# Shaping a minibinder for the TRAM domain of RimO

The target is the TRAM domain of RimO, the ribosomal protein uS12 methylthiotransferase, from Pasteurella multocida. The site is a stretch of β-strands and adjoining loops that mixes charged, polar and hydrophobic side chains.

Target sequence: QQKVGKVFTVLVDEVDEEGIIARSIADAPEIDGVVYIDNPNRVAVKAGQFIEVKITRADAYDLYASLIN

Starting binder, a helical protein of 77 residues: PPLSPEELRRRRRRQAFKAFIGINAMIREYIKQGLSDEEIAALVKDVFLYNFPEDADNPEFVIEHRIEATKAQVAAQ

This is the structural model for those sequences.
């Protein structure tokens, strides 16, 4: 739970109508799972893009976040 | 035949993602109705723990961060 509330830069893998799926970048190995990001305001985001997210939940494998911008 | 470990993980990931989106939508609606952070947390706590039982030790911390993030999203429209 140490990551909750912190901001990370992540690499977008997939974008769909429910939200964004991303992974950590090479310079942040402490994130070793998938990052799930809600996008209710439908901010334009593409696979391969780097985005900043704020972590709101972590489990043993994956992170859940909100898009900052 | 039983699902492979990869297929089970994919199903759990999709279920968790849907729950994450759904709980955030509930919080968004309650913020728009003018409920306090305490009222919102009380209303979403049971559905949160049903979907994320591993957070049972300190669910208030996680819910508070979700409320904060959702308020920022509502303000941005």
């Amino acid at each position: 739970q140490q990551k909750v509330g912190k901001v990370f830069t992540v690499l977008v893998d997939e974008v769909d109508e429910e939200g964004i799926i991303a992974r950590s970048i090479a310079d942040a190995p402490e994130i070793d799972g998938v990052v799930y990001i809600d996008n209710p305001n439908r901010v334009a985001v593409k696979a391969g893009q780097f985005i900043e997210v704020k972590i709101t939940r972590a489990d043993a494998y994956d992170l859940y976040a909100s898009l900052i911008n | 035949p039983p699902l492979s470990p990869e297929e089970l993980r994919r199903r759990r990931r999709r279920q968790a993602f849907k729950a994450f989106i759904g709980i955030n939508a509930m919080i968004r609606e309650y913020i728009k109705q003018g409920l306090s952070d305490e009222e919102i947390a009380a209303l979403v706590k049971d559905v949160f723990l049903y979907n994320f039982p591993e957070d049972a030790d300190n669910p208030e911390f996680v819910i508070e961060h979700r409320i904060e993030a959702t308020k920022a999203q509502v303000a941005a429209q």

Nothing here has been made or assayed; all structures and binding effects are predictions. Each step swaps binder residues in the best design so far and is compared with that design. The starting binder has no reliable placement on the target.

## Step 1: Position 73

Gln73, in helix 4, changes to Ala. With the binder unplaced, the glutamine has no known partner. The variant ranks lower and is dropped. It also lacks a dependable pose, so contacts cannot explain the difference.

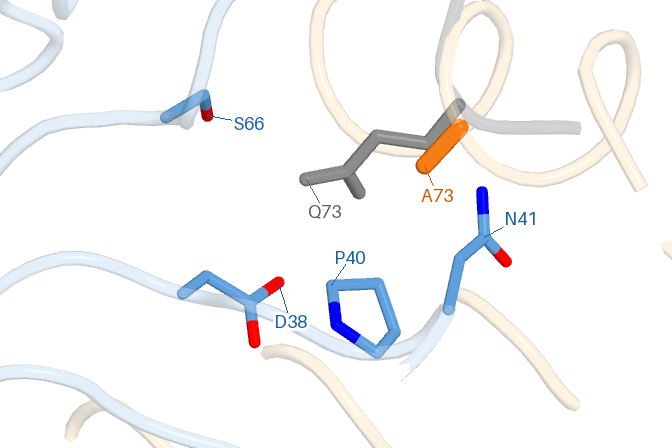
Gln73 to Ala near target Asp38, Pro40 and Asn41, with the old side chain gray, the new one orange and target residues blue. These views use one predicted model apiece and draw its polar contacts as dashes; some don't hold up in repeat predictions, and the text doesn't count them.

## Step 2: Positions 21, 54 and 66

The swaps are Ile21 to Lys in helix 1, Glu54 to Gln in helix 3 and Arg66 to Asp in helix 4, none with established contacts. This design comes out ahead in the prediction and becomes the best so far.

The binder now has a defined pose. Lys21 lies against target Glu18 and Asp38, forming a salt bridge and a backbone hydrogen bond with Glu18. Asp66 grazes target Thr56, and Gln54 finds no lasting partner. Lysine suits an acidic patch, but the three swaps share the credit.

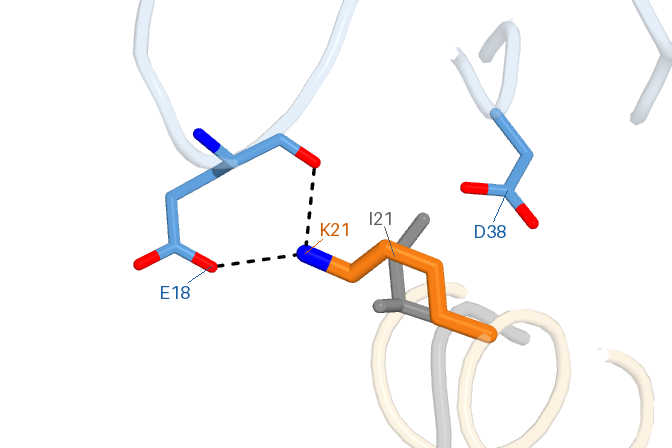
Ile21 to Lys beside target Glu18 and Asp38.

## Step 3: Positions 52, 55 and 68

This step takes Phe52 to Asp, Asp55 to Asn and Glu68 to Asp. The loop residue Phe52 rests on target Arg57, Asp55 brushes target Ala58, and Glu68 pairs with target Lys54. The variant ranks far lower and has no clear pose. Losing the ring or shortening the acid that reaches the lysine could each contribute.

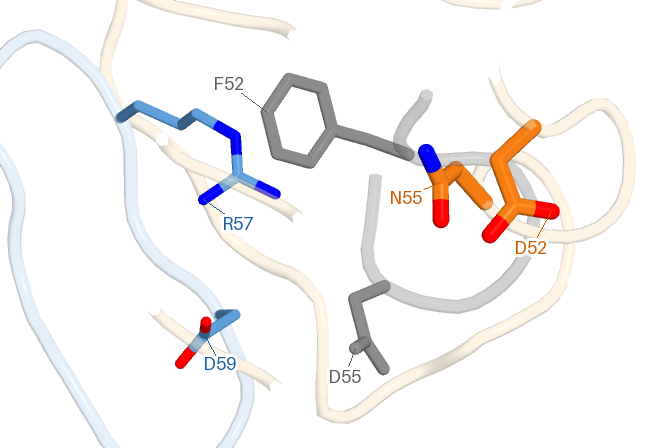
Asp55 to Asn and Phe52 to Asp near target Arg57 and Asp59, overlaid on the earlier pose.

## Step 4: Positions 24 and 76

Two swaps come together, Asn24 to His and Ala76 to Glu. Asn24, in helix 1, hydrogen-bonds to target Asp38, while Ala76 just reaches target Asn41. The pair is expected to hurt, and the placement becomes uncertain. A bulkier imidazole may not reproduce the amide's bond, though Glu76 could also be responsible.

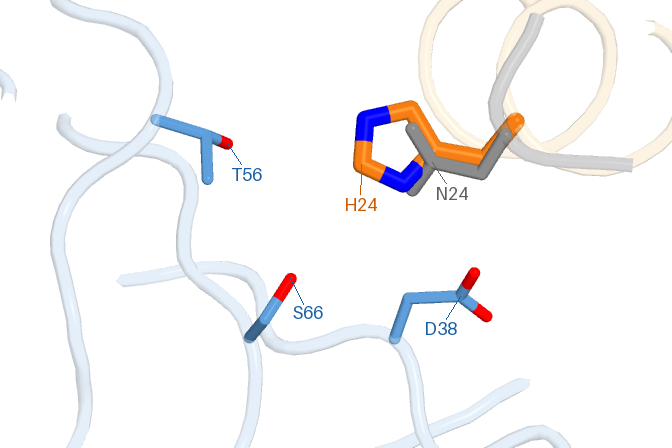
Asn24 to His with target Asp38, Thr56 and Ser66.

## Step 5: Positions 55 and 68

The swaps are Asp55 to Pro, where the contact with target Ala58 is marginal, and Glu68 to His, at the salt bridge to target Lys54. The result is far inferior by the score, with no trustworthy pose. Proline may disturb helix 3, and histidine offers the lysine no negative charge.

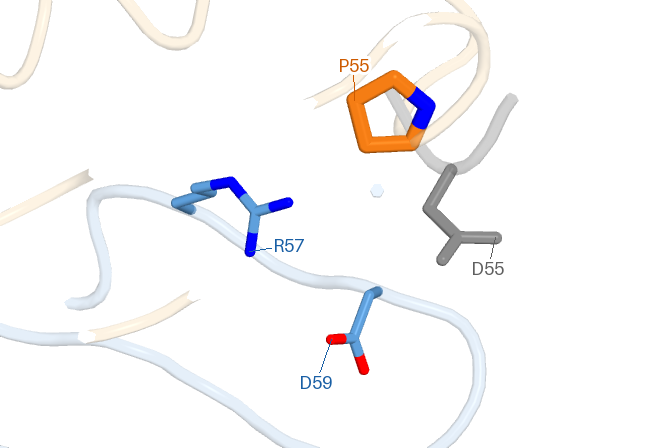
Asp55 to Pro near target Arg57 and Asp59, overlaid on the earlier pose.

## Step 6: Position 21

A lone swap, Lys21 to Leu, replaces the residue that bonds to target Glu18 and leans on target Asp38. The ranking is about level, and Lys21 stays.

Leucine still lies against both acids, without the polar bonds. Binder Asn24, Phe48 and Gln73 gain contacts, while Phe17 loses some. Lysine's charge appears dispensable, perhaps because an exposed salt bridge gains little over contact with water.

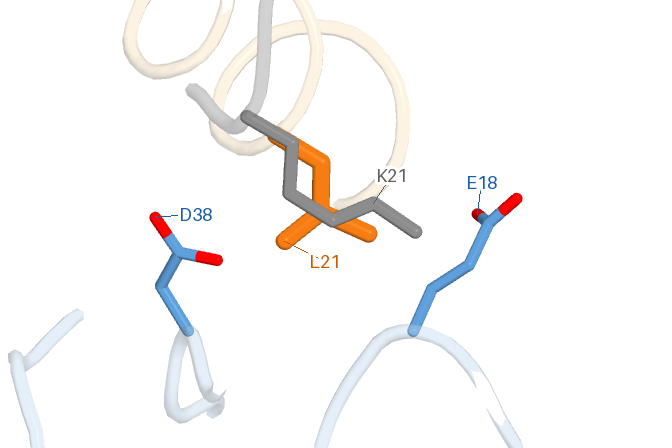
Lys21 to Leu beside target Glu18 and Asp38.

## Step 7: Positions 17, 24 and 73

This step changes Phe17 to Thr, Asn24 to Arg and Gln73 to Asn. Phe17, in helix 1, covers target Gly19, Tyr36, Ile37 and Tyr64. Asn24 bonds to target Asp38, and Gln73 meets target Pro40 and Asn41. The variant is predicted to bind more weakly, and its position is unresolved. Threonine probably cannot fill the ring's space, although three contact points change at once.

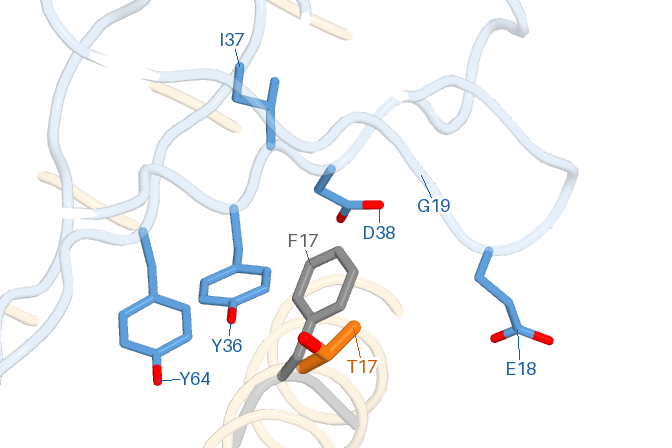
Phe17 to Thr among target Gly19, Tyr36, Ile37 and Tyr64, overlaid on the earlier pose.

## Step 8: Positions 17, 48 and 52

Three rings are exchanged: Phe17 to Leu, Phe48 to Tyr and Phe52 to Tyr. Phe17 occupies the patch around target Tyr36, while Phe52 and, faintly, Phe48 touch target Arg57. The design falls far behind in the prediction and has no settled pose. Leucine may be a poor substitute for a flat ring, but the tyrosines' effects cannot be separated from it.

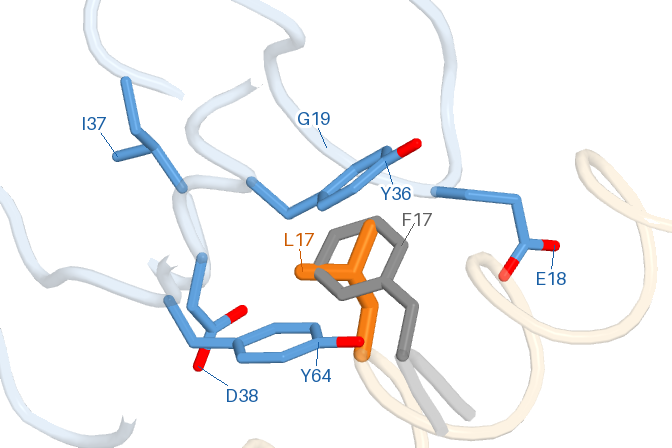
Phe17 to Leu among target Gly19, Tyr36, Ile37 and Tyr64.

## Step 9: Position 48

The only swap is Phe48 to Trp, in helix 2, where the old ring skims target Arg57. The variant ranks higher and becomes the best design so far.

Tryptophan rests against the arginine, while binder Val62 loses its contact there. The larger, electron-rich ring probably offers a better surface for the positively charged side chain.

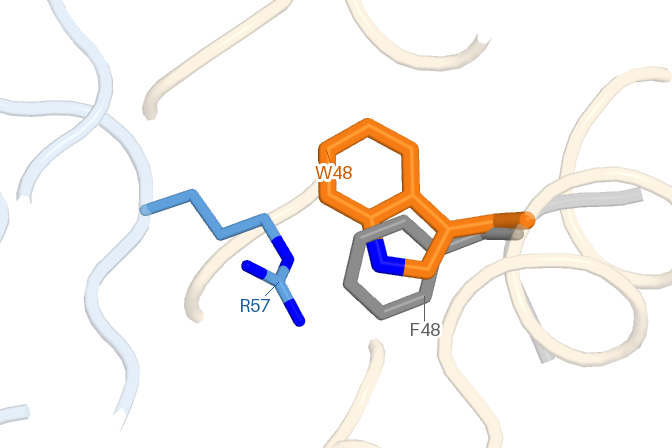
Phe48 to Trp beside target Arg57.

## Step 10: Positions 21, 62 and 66

The swaps are Lys21 to Leu, Val62 to Ser and Asp66 to Met. Lys21 contacts target Glu18 and Asp38, the loop residue Val62 touches target Val4, and Asp66 hydrogen-bonds to target Thr56. The combination is predicted to bind more tightly and is carried forward.

Leu21 keeps the packing on both acids. Ser62 forms a backbone-to-backbone hydrogen bond with target Thr56, and Met66 lies against that same threonine. Binder Asn58 gains a bond to the backbone of target Ala58, while binder Arg13 loses some packing. Since Leu21 alone was neutral earlier, the gain plausibly involves the other two swaps.

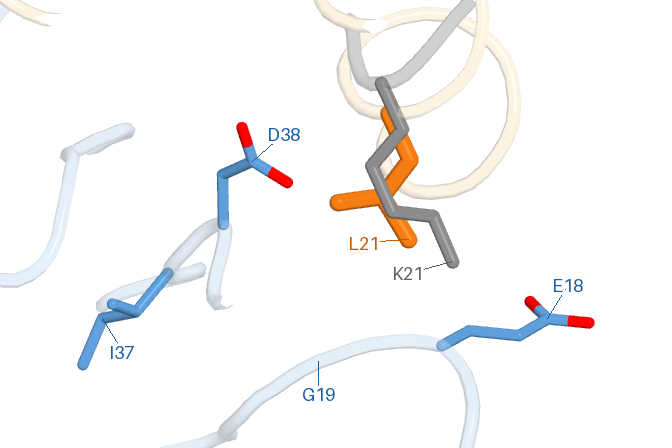
Lys21 to Leu near target Glu18, Gly19, Ile37 and Asp38.

## Step 11: Positions 18, 62 and 77

This step takes Lys18 to Ile, Ser62 to Asp and Gln77 to Leu. Lys18 brushes target Glu18, Ser62 bonds to the backbone of target Thr56, and Gln77 bonds to target Asn41. The variant ranks much lower and cannot be placed reliably. Leucine lacks the amide's bonding groups, and aspartate may unsettle the loop.

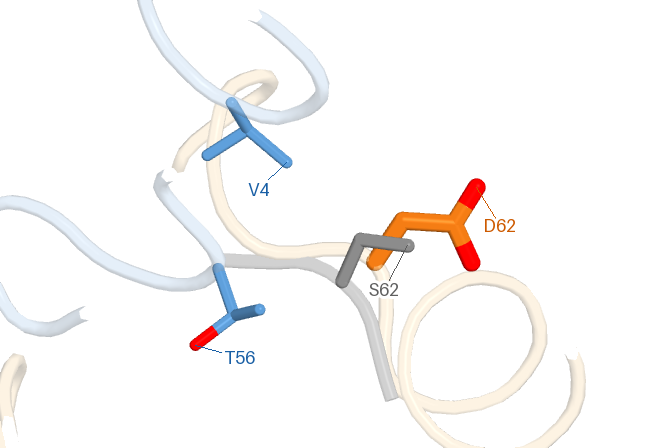
Ser62 to Asp near target Val4 and Thr56, overlaid on the earlier pose.

## Step 12: Positions 69 and 70

Helix 4 receives Ala69 to Asp and Thr70 to Ser. Ala69 lightly touches target Thr56 and Ser66, while Thr70 has no persistent partner. The swaps are expected to hurt greatly.

Asp69 nevertheless forms a salt bridge with target Lys54 and packs against target Ser66; Ser70 remains unengaged. These contacts do not explain the decline. One possibility is the cost of stripping water from an acid in a tight space.

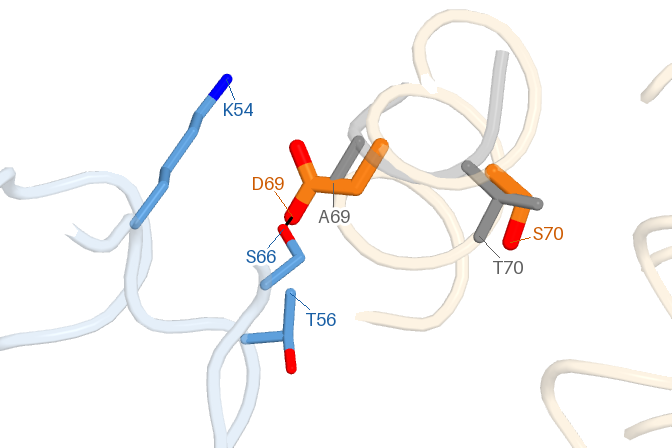
Ala69 to Asp and Thr70 to Ser near target Lys54, Thr56 and Ser66.

## Step 13: Positions 48 and 54

The swaps are Trp48 to Tyr and Gln54 to Glu, the latter restoring the starting residue. Trp48 lies on target Arg57, and Gln54 grazes it. The design comes out far ahead in the prediction and becomes the best so far.

Tyr48 hydrogen-bonds to the arginine and Glu54 forms a salt bridge with it, although binder Glu60 and Ser62 lose backbone bonds. Two complementary partners for one guanidinium group probably explain the gain, but their shares are unknown. Both residues appeared in lower-ranked designs earlier, so context matters.

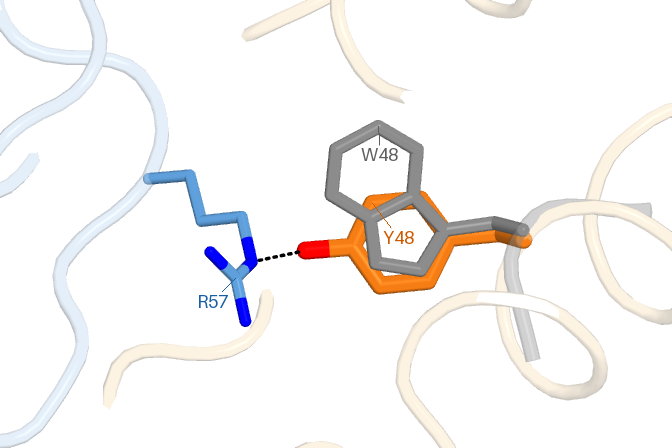
Trp48 to Tyr beside target Arg57.

## Step 14: Positions 21 and 62

This step changes Leu21 to Arg and Ser62 to Ile. Leu21 rests on target Asp38, and Ser62 sits lightly against target Val4 and Thr56. The variant is predicted to bind much more weakly.

Arg21 contacts both target acids, Glu18 and Asp38, much as lysine did, and Ile62 touches target Arg57. Binder Asn24, Asn58 and Glu60 each lose a contact, while Phe61 and His65 gain one. The larger side chains may shift the fit unfavorably.

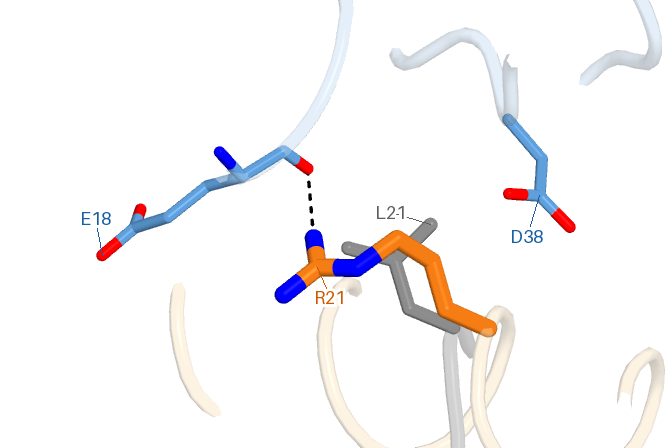
Leu21 to Arg beside target Glu18 and Asp38.

## Step 15: Positions 17, 65 and 76

The swaps are Phe17 to Glu, His65 to Gln and Ala76 to His. Phe17 covers target Gly19, Ile21, Tyr36 and Ile37. His65 lies on target Val4 and Gly5, and Ala76 brushes target Asn41 and Asn69. The design is far inferior by the score and lacks a firm pose. Placing a charge on a hydrophobic patch is a likely contributor.

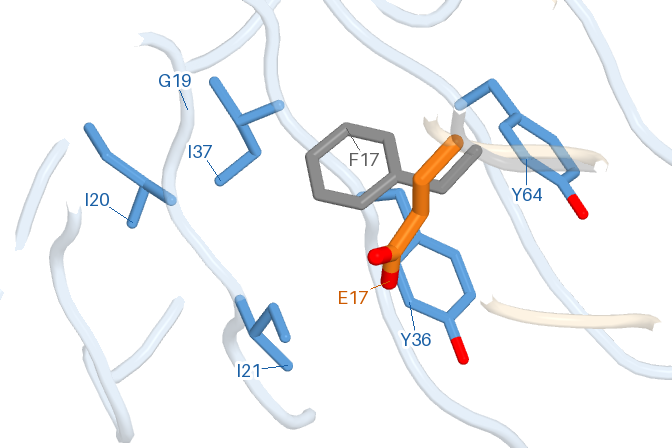
Phe17 to Glu among target Gly19, Ile21, Tyr36 and Ile37, overlaid on the earlier pose.

## Step 16: Positions 24 and 73

This step combines Asn24 to His with Gln73 to Pro. Asn24 bonds to target Asp38; Gln73 bonds to that residue's backbone and also meets target Pro40 and Asn41. The variant ranks far lower, its placement doubtful. Both amides are gone, and proline may distort helix 4.

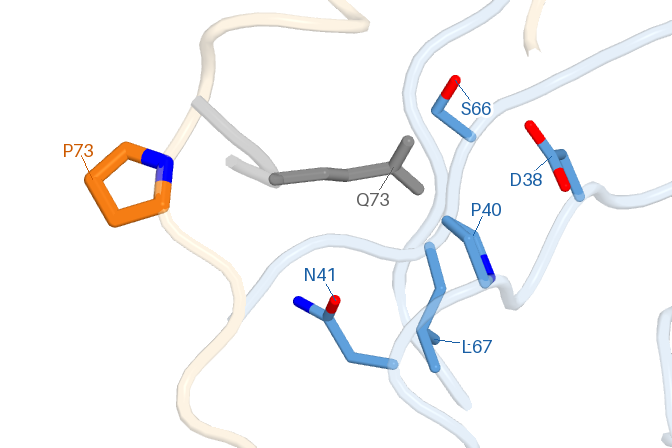
Gln73 to Pro near target Asp38, Pro40 and Asn41, overlaid on the earlier pose.

## Step 17: Positions 17, 24 and 60

The swaps are Phe17 to Ile, Asn24 to Tyr and Glu60 to Asn. Phe17 fills the hydrophobic patch and Asn24 bonds to target Asp38. Glu60, in a loop, bonds to the backbone of target Lys3 and Val4. The prediction puts this design far behind, without a credible pose. Isoleucine may cover too little, tyrosine may crowd the aspartate, and asparagine may fall short of the backbone.

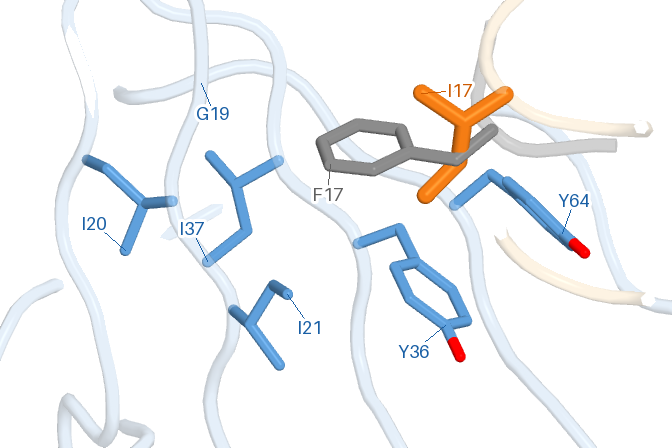
Phe17 to Ile among target Gly19, Ile21, Tyr36 and Ile37, overlaid on the earlier pose.

## Step 18: Position 48

A single swap, Tyr48 to Asp, replaces a hydrogen-bond partner of target Arg57. It is expected to hurt badly, and the pose becomes indeterminate. Aspartate has the complementary charge but probably lacks the reach and bulk that all three aromatic residues supply here.

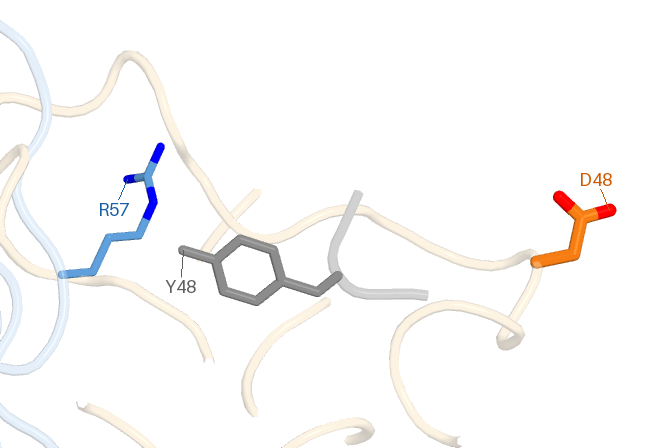
Tyr48 to Asp beside target Arg57, overlaid on the earlier pose.

## Step 19: Positions 21, 48 and 77

The swaps are Leu21 to Ala, Tyr48 to Asn and Gln77 to Ala, at residues touching target Asp38, Arg57 and Asn41 respectively. The variant ranks much lower and has no dependable placement. All three side chains shrink, and losing the ring at 48 may be enough, as with aspartate.

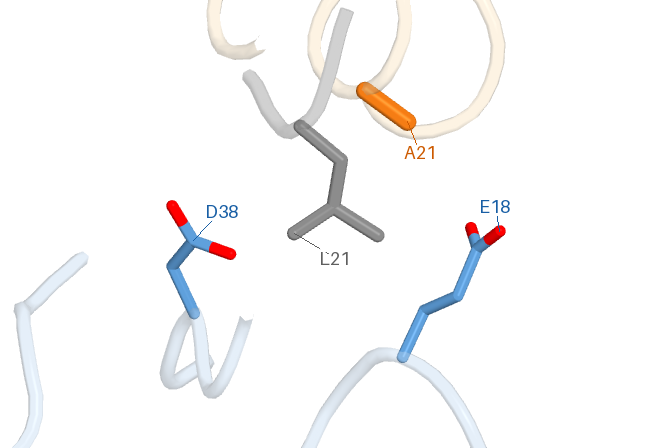
Leu21 to Ala near target Glu18 and Asp38, overlaid on the earlier pose.

## The resulting design

The overall best is the design from step 13: PPLSPEELRRRRRRQAFKAFLGINAMIREYIKQGLSDEEIAALVKDVYLYNFPEDADNPEFSIEHMIEATKAQVAAQ

It differs from the start by Ile21 to Leu, Phe48 to Tyr, Val62 to Ser and Arg66 to Met. It ranks far higher, and its interface is predicted with confidence.

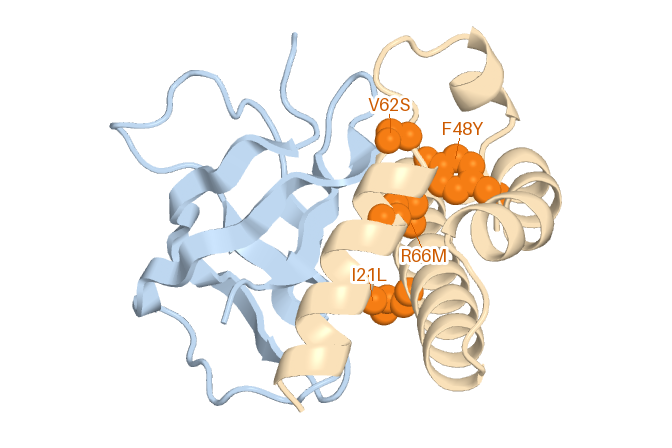
The final complex, with the target pale blue, the binder pale orange and side chains that differ from the start as orange spheres.

## What the target wants

The predictions favor aromatic and acidic side chains around target Arg57: binder Tyr48, Phe52, Glu54 and Asp55. Position 48 has the most direct evidence, with single swaps favoring a large ring over a short acid.

Along helix 1, they favor Phe17 on the patch around target Tyr36 and Ile37, with Ala16 and Phe20 against target Tyr64. Leu21, Asn24 and Arg28 surround target Asp38, and Arg13 pairs with target Asp62. Every replacement of Phe17 or Asn24 ranks lower, though always alongside other swaps.

Elsewhere, the favored design keeps a small Ser62, with Glu60 and His65 against the target's N-terminal residues. Met66 rests on target Thr56, Glu68 pairs with target Lys54, and the amides of Gln73 and Gln77 lie along the target's Asp38 to Asn41 stretch.

The predictions argue against shrinking the aromatic contacts, enlarging Asn24 or putting proline in the helices. They also caution against adding charge merely because an opposite charge is near: on this surface, reach and fit appear to decide whether a salt bridge is worth having.